Shaping an antibody against an ArsR/SmtB family transcription factor

A glutamine sits in a loop just past a helix of the target, and both chains of the starting antibody reach it. The target is an ArsR/SmtB family transcription factor from Lactobacillaceae, possibly a single domain of it, and the binder is an antibody Fv. Every structure and effect described here comes from computer prediction, not measurement.

Target: MKKQTQATEASINVFKALADPIRLAIIRYLRQHDQALSCGEIGQAMQISKTSGSYHFKILQEAGLITVRKVGREKFVKLDRVTFDHYLIHFWQNL

Starting design: VH: QVQLVQSGAEVKKPGSSVKVSCKASGGISLKGPTSWVRQAPGQGLEWMGGIIKSVDFENYAQKFQGRVTITADESSAYMELSSLRSEDTAVYYCATLVKRKGIAAMAYWGQGTLVTVSS VL: DIQMTQSPSTLSASVGDRVTITCRASQNVDDYLAWYQQKPGKAPNLLIYKADNLYTGVPSRFSGSGSGTEFTLTISSLQPDDLATYYCQQGLDGNTFGQGTKVEVK

Co-folded model of the target and the binder:
Amino acid sequence: MKKQTQATEASINVFKALADPIRLAIIRYLRQHDQALSCGEIGQAMQISKTSGSYHFKILQEAGLITVRKVGREKFVKLDRVTFDHYLIHFWQNL
Amino acid sequence: QVQLVQSGAEVKKPGSSVKVSCKASGGISLKGPTSWVRQAPGQGLEWMGGIIKSVDFENYAQKFQGRVTITADESSAYMELSSLRSEDTAVYYCATLVKRKGIAAMAYWGQGTLVTVSS
Amino acid sequence: DIQMTQSPSTLSASVGDRVTITCRASQNVDDYLAWYQQKPGKAPNLLIYKADNLYTGVPSRFSGSGSGTEFTLTISSLQPDDLATYYCQQGLDGNTFGQGTKVEVK
């Protein structure tokens, strides 16, 4: 019961995090660069505000779709492909 | 070498629309971050918006939201400004952002396109 | 929005002079600050990125400094070719340019 509820909740959070044009663009940008990137670089490339950028990175991180590594004052983000594979590859089959 | 070549000057009536093109020469793709910046006569630079075609994303300055549309294909970028007014008379530039040491900057600029809005 | 204020608005200096231009941000922009040169009738050219990094091909007499809210562009020995308007631009929170500083060479 609780185990199923937690798995359903995690899946919902992944889809909520992906259901936004800015967050999709962040994901695509990270995938195209195949490395950890600073939050500042991503925000400059997308030409969005720091506040908007931070908000979106937090949502992606809480859904497990990115990992964040702090180096000095900079935050570097990287895609967590394992989370994508876990929730998305067999989505149809798991309904 | 990357060069950005823009479409020619235009004279427009108030209330009409204008579409300015920007083409990369030398076979370079405009899939990466591209900005549009304008400059009214005797005035400073004003960012209008930008696009990253490779990630299907556009962002606009609040001042222009609802009047500007930025699009691109692999070799060209376009900026369309609607409901033109006399204060929209300006030189319009396209510029590409180039990555340097983990930061993007507007390194390549088009030659500019003068748009004159007059009765 | 972050406001960028340049000073002075206009300056006139002799060849060989050391020239400084100040750019102040209304909020902290870290080091996400660029400087551009625009000669009359031409598109802007990038001079400095990330506050103090000289862009490729820019003469070494140009330098940038500062972080946070106050930034300086310095021309160590003004040349006749430096007749231009100079703009700072913050890139941390959208894109905002300063109003420009016109440099006249005597």

Numbering runs sequentially along each chain. Binder residues are labelled heavy or light, and all others, such as that glutamine, Q47, belong to the target. Each mutant is made from the current lead, the best design so far, and compared with it.

Q: In the starting design, heavy N59 in CDR-H2 hydrogen-bonds to the Q47 backbone, and light G94 in CDR-L3 grazes Q47, I48 and S49. What do heavy N59G and light G94L do together?

A: The pair is predicted to weaken binding and is dropped. The mutant has no reliable pose. A lost hydrogen bond or crowding by leucine could be responsible.

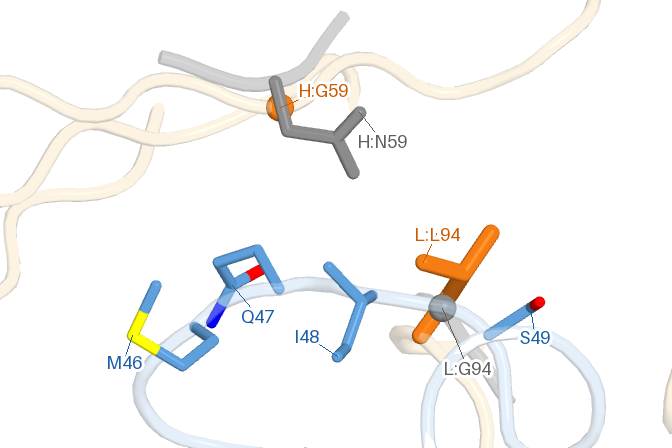
Heavy N59G and light G94L near target Q47, I48 and S49, with old side chains gray, new ones orange and target residues blue. Throughout, dashed lines are the polar contacts of just the one model drawn; a bond that most other predictions lack is treated as absent in the text.

Q: Heavy K99 in CDR-H3 rests against the helix residue E41. What follows from heavy K99R?

A: It is predicted to strengthen binding greatly and becomes the current lead. Arginine forms a salt bridge with E41 and contacts target H33, probably helped by its longer reach. Elsewhere, the heavy T34 backbone gains a hydrogen bond to Q47, while heavy A104 loses one to Q44.

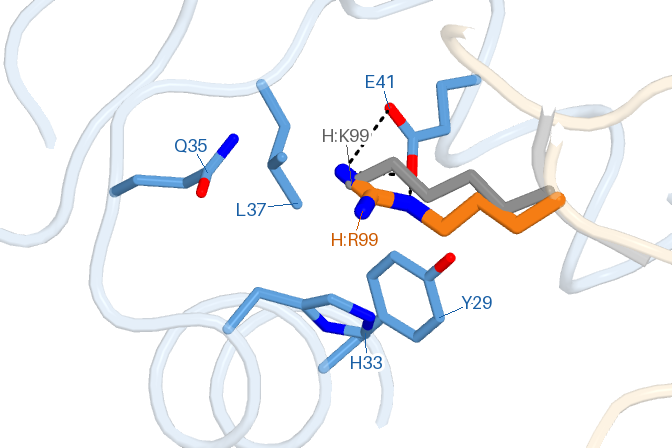
Heavy K99R with target H33 and E41.

Q: Heavy L97 in CDR-H3 lies against Q47, and heavy R99 pairs with E41. How does a mutant with heavy L97Y and heavy R99H fare?

A: Predicted binding weakens sharply, so the lead stands. No dependable pose emerges. Tyrosine may be too large beside Q47, and histidine is shorter than arginine and mostly uncharged, but the effects cannot be separated.

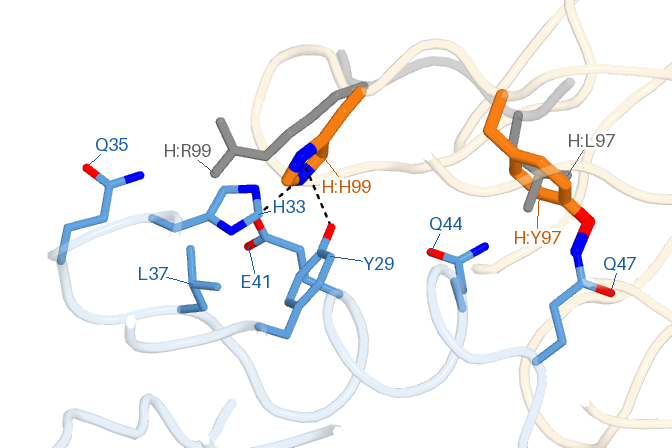
Heavy L97Y and heavy R99H with target H33, E41 and Q47.

Q: In CDR-H2, heavy G50 brushes Q47, while heavy N59 bonds to the Q47 backbone and touches I48. What about heavy G50T with heavy N59V?

A: This mutant is predicted to weaken binding greatly and is discarded. Its placement is uncertain. Both new side chains branch close to the backbone and may crowd the target loop, and valine cannot make the asparagine's hydrogen bond.

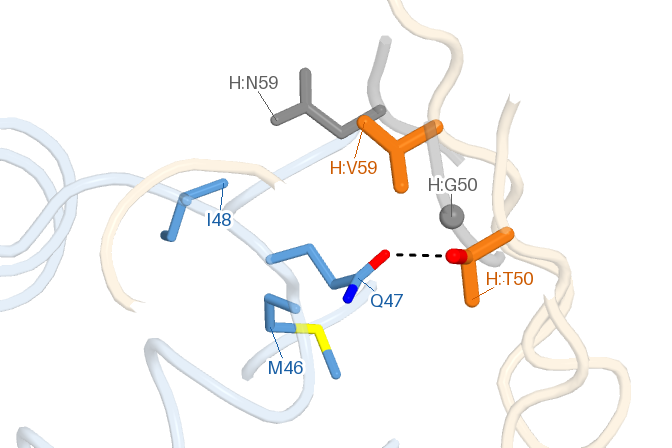
Heavy G50T and heavy N59V with target M46, Q47 and I48.

Q: Heavy G102 in CDR-H3 makes only glancing contact with E41. What is the effect of heavy G102S?

A: This substitution alone is predicted to weaken binding severely, and glycine stays. With no trustworthy pose, the contacts offer no explanation. The loop may need a backbone shape that glycine allows, or may lack room for a side chain.

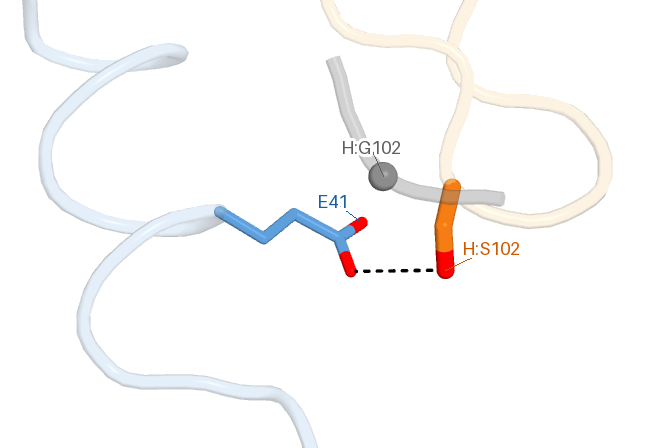
Heavy G102S beside target E41.

Q: Heavy S54 in CDR-H2 hydrogen-bonds to Q32. Heavy I103 in CDR-H3 touches E41, Q44 and A45, with a backbone bond to Q44. What happens with heavy S54T and heavy I103R?

A: Together they are predicted to strengthen binding, and both enter the lead. Threonine preserves the Q32 bonds. Arginine lies along Q44 and forms a salt bridge with E74, on a target strand. The heavy G102 backbone now bonds to S38 and E41, and heavy A104 regains its Q44 bond. Better anchoring of CDR-H3 is a plausible reason, though neither substitution is tested alone.

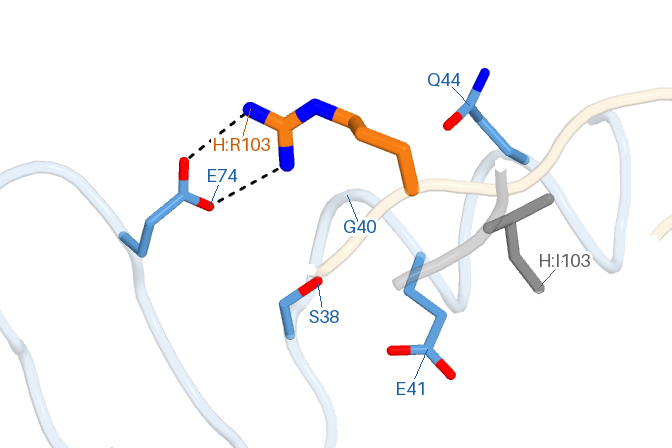
Heavy I103R with target E41, Q44 and E74, the old binder laid onto the new pose.

Q: Heavy L97 contacts Q47, and light L92 in CDR-L3 rests on K50 and bonds to it backbone to backbone. Where do heavy L97M and light L92T lead?

A: They are predicted to weaken binding, and neither is kept. Threonine retains only the backbone bond. Methionine contacts Q44 instead of Q47, heavy S35 loses its bond to Q47, and heavy F57 leaves I48. A looser hold on the target loop may explain the result.

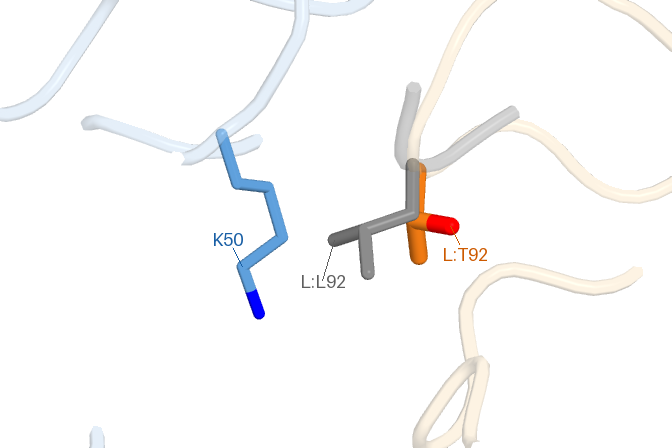
Light L92T beside target K50.

Q: Light G91 in CDR-L3 scarcely reaches the helix residue Q44. What does light G91E change?

A: Binding is predicted to weaken, so the lead is unchanged. Glutamate both packs against Q44 and hydrogen-bonds to it, so the contacts do not explain the loss. Burying a negative charge near an acidic part of the target may cost more than these contacts repay.

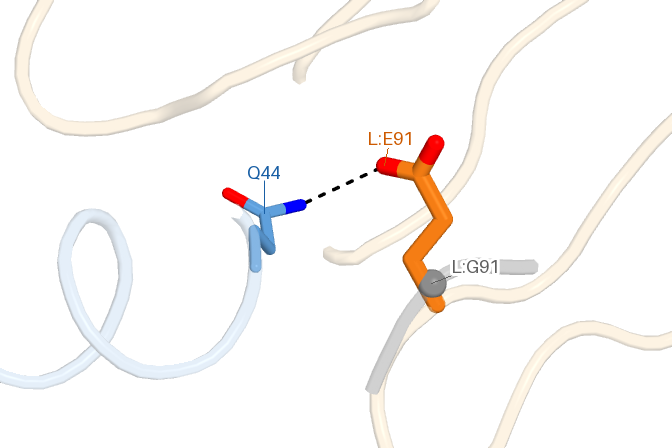
Light G91E beside target Q44.

Q: Heavy L97 touches Q47, heavy R99 bonds to target H33 and E41, and heavy A104 sits against Q44 with a backbone bond. What comes of heavy L97N, heavy R99K and heavy A104N?

A: The trio is predicted to weaken binding greatly and is set aside. No convincing pose results. Lysine reverses an earlier gain, and the asparagines put polar groups where nonpolar ones fitted, so any of them could contribute.

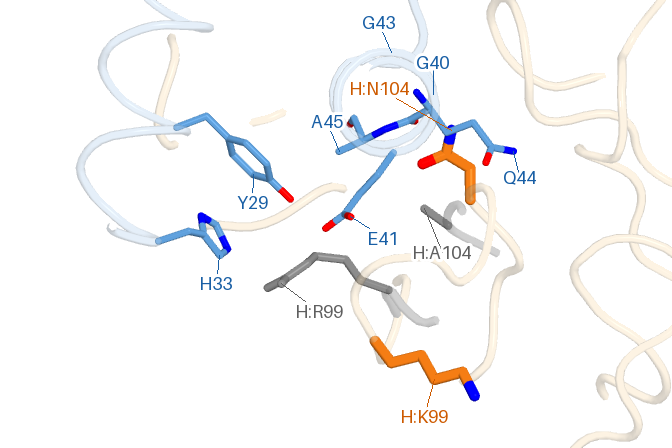
Heavy R99K and heavy A104N with target H33, E41 and Q44, the mutant laid onto the earlier design's pose.

Q: Light G91 grazes Q44, and light G94 now has no steady contact with the target. How do light G91S and light G94P perform?

A: This pair is predicted to strengthen binding and joins the lead. Serine touches and hydrogen-bonds to Q44, as glutamate did, but without a charge. Proline settles against Q47 and I48. Replacing glycines may also stiffen CDR-L3, though the share of each substitution is unknown.

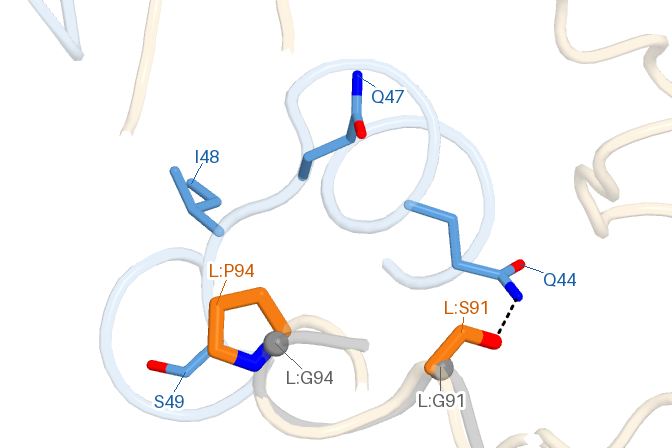
Light G91S and light G94P with target Q44, Q47 and I48.

Q: Heavy V55 in CDR-H2 lies on the helix residues A25, R28 and Y29, and its backbone bonds to R28. What does heavy V55A do?

A: Predicted binding is essentially unchanged, and the lead keeps valine. Alanine retains the A25 contact and the backbone bond, which suggests that packing against R28 and Y29 adds little here.

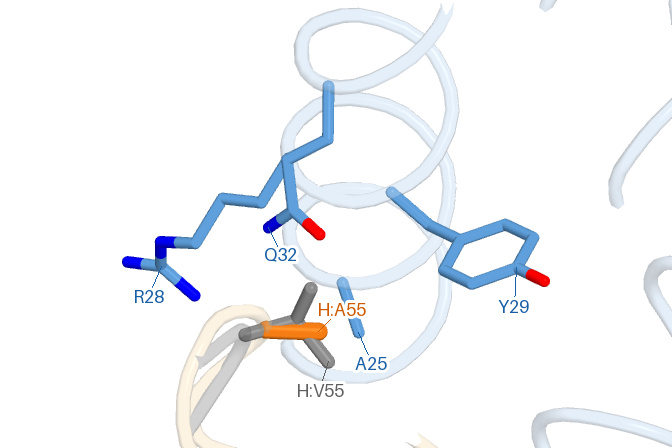
Heavy V55A with target A25, R28 and Y29.

Q: Heavy R99 engages target H33 and E41, light S91 bonds to Q44, and light L92 holds K50 through side chain and backbone. What results from heavy R99T, light S91M and light L92A?

A: The combination is predicted to strengthen binding, and all three carry forward. Threonine touches E41 without a salt bridge, methionine packs against Q44 without a hydrogen bond, and alanine keeps just the backbone bond to K50. These contacts do not explain the gain, although methionine may fill its space better. The E41 salt bridge is evidently dispensable in this setting.

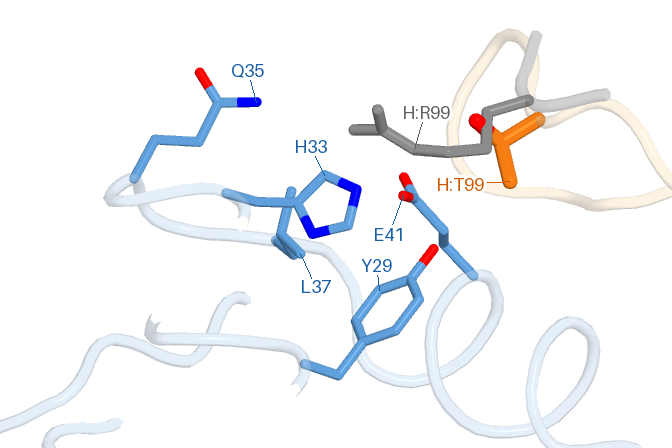
Heavy R99T with target H33 and E41.

Q: Heavy R103 lies along Q44 and pairs with E74, while light Y32 in CDR-L1 covers G40, Q44 and K50. What about heavy R103I with light Y32R?

A: These substitutions are predicted to weaken binding markedly, and the lead holds. Isoleucine makes no lasting contact, and the new arginine misses G40 while lying against the like-charged K50. Heavy T99 gains contacts with Y29 and A45, but the backbone bonds of heavy T34 and heavy G102 disappear. Lost anchoring and charge repulsion may both matter.

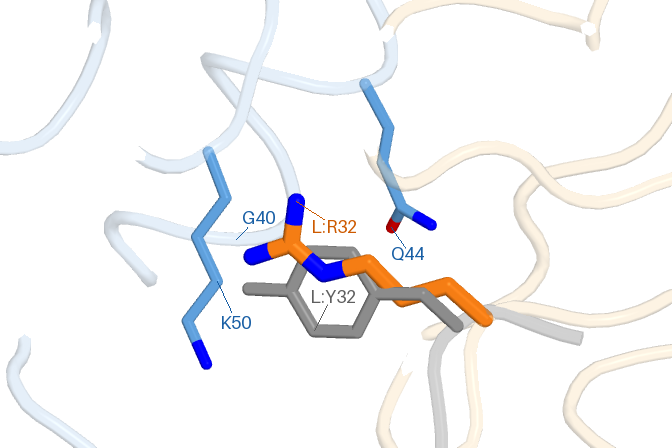
Light Y32R with target G40, Q44 and K50.

Q: Heavy S35 in CDR-H1 hydrogen-bonds to Q47, which heavy I51 in CDR-H2 only skims. How do heavy S35Q and heavy I51V turn out?

A: The prediction is that they weaken binding, so both are left behind. Glutamine touches Q47 without bonding, and valine has no steady contact. Heavy T34 and the framework residue heavy W47 also lose their Q47 bonds, though light N95 gains one. The longer side chain probably disturbs the fit around Q47.

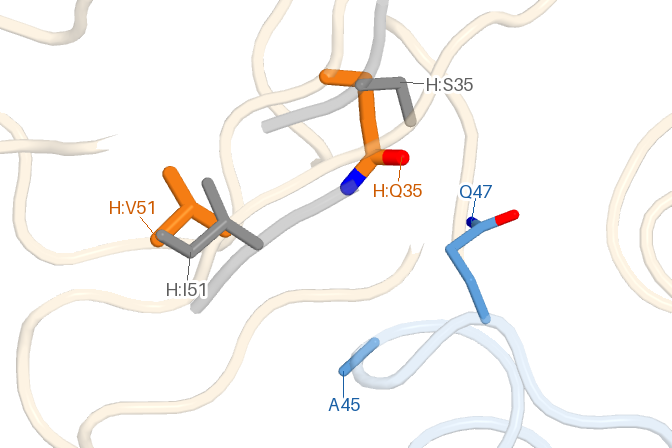
Heavy S35Q and heavy I51V with target A45 and Q47.

Q: Heavy P33 in CDR-H1 rests on A45, and heavy V55 meets A25, R28 and Y29. What is the effect of heavy P33L and heavy V55W?

A: A large weakening of binding is predicted, and the mutant is rejected. It cannot be placed with confidence. Tryptophan may be too bulky against the helix, or losing proline may reshape CDR-H1.

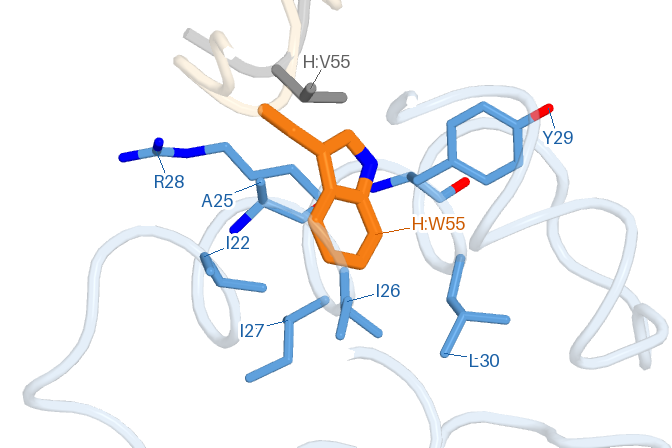
Heavy V55W with target A25, R28 and Y29, the mutant laid onto the earlier design's pose.

Q: Heavy R103 contacts Q44 and E74, and light P94 sits against Q47 and I48. What follows from heavy R103H and light P94K?

A: They are predicted to weaken binding greatly and are not adopted. Histidine keeps Q44 but loses the salt bridge, and lysine merely grazes Q47. New hydrogen bonds form to M46, Q47 and S49, while those from heavy T34 and heavy W47 to Q47 break. The loss probably reflects disruption at E74, at the loop, or both.

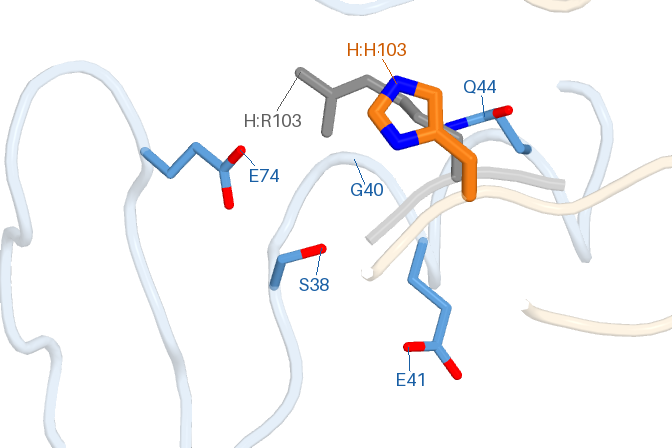
Heavy R103H with target Q44 and E74.

Q: Heavy R103 bridges to E74 across Q44, and light N95 in CDR-L3 now only brushes Q47. What do heavy R103F and light N95P bring?

A: This mutant is predicted to weaken binding, leaving the lead in place. Proline packs against Q47, but phenylalanine hardly reaches E41 or Q44 and cannot form a salt bridge. Heavy T34 again loses its Q47 bond. Every replacement of heavy R103 accompanies a predicted loss, which points to the arginine, although each comes with another substitution.

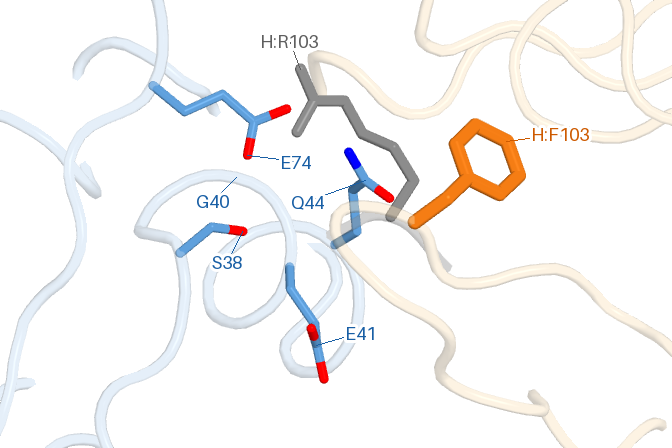
Heavy R103F with target E41, Q44 and E74.

The best design carries heavy S54T, K99T and I103R, and light G91M, L92A and G94P. It has a confidently modelled interface and is predicted to bind far more strongly than the start.

Final design: VH: QVQLVQSGAEVKKPGSSVKVSCKASGGISLKGPTSWVRQAPGQGLEWMGGIIKTVDFENYAQKFQGRVTITADESSAYMELSSLRSEDTAVYYCATLVTRKGRAAMAYWGQGTLVTVSS VL: DIQMTQSPSTLSASVGDRVTITCRASQNVDDYLAWYQQKPGKAPNLLIYKADNLYTGVPSRFSGSGSGTEFTLTISSLQPDDLATYYCQQMADPNTFGQGTKVEVK

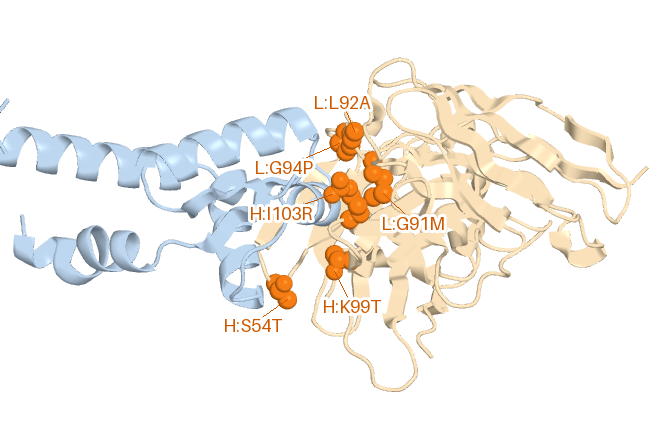
The final complex, with the target pale blue, the binder pale orange and side chains that differ from the start as orange spheres.

What does this target want? The predictions favor a close fit around Q47, with hydrogen bonds from heavy T34, S35, W47 and N59 and packing from heavy L97 and light P94. Along the preceding helix, they favor glycine at heavy 102, whose backbone bonds to S38 and E41, and arginine at heavy 103, reaching past Q44 to E74. Q44 suits uncharged neighbours such as heavy A104, light Y32 and light M91. Heavy 99 can be arginine or, in the final setting, threonine.

Nonpolar heavy P33, I52 and F57 cover the patch formed by I22, A25, Y29, A45 and M46. Heavy 54 offers a small hydroxyl side chain to Q32, and valine or alanine serves at heavy 55. K50 takes a backbone bond from light A92 and a salt bridge from light D30.

The clearest things to avoid are serine at heavy 102 and glutamate at light 91, each tested alone. Combined substitutions also argue, less directly, against replacing heavy L97, N59 or R103 and against adding bulk at heavy 33, 35, 50 or 55.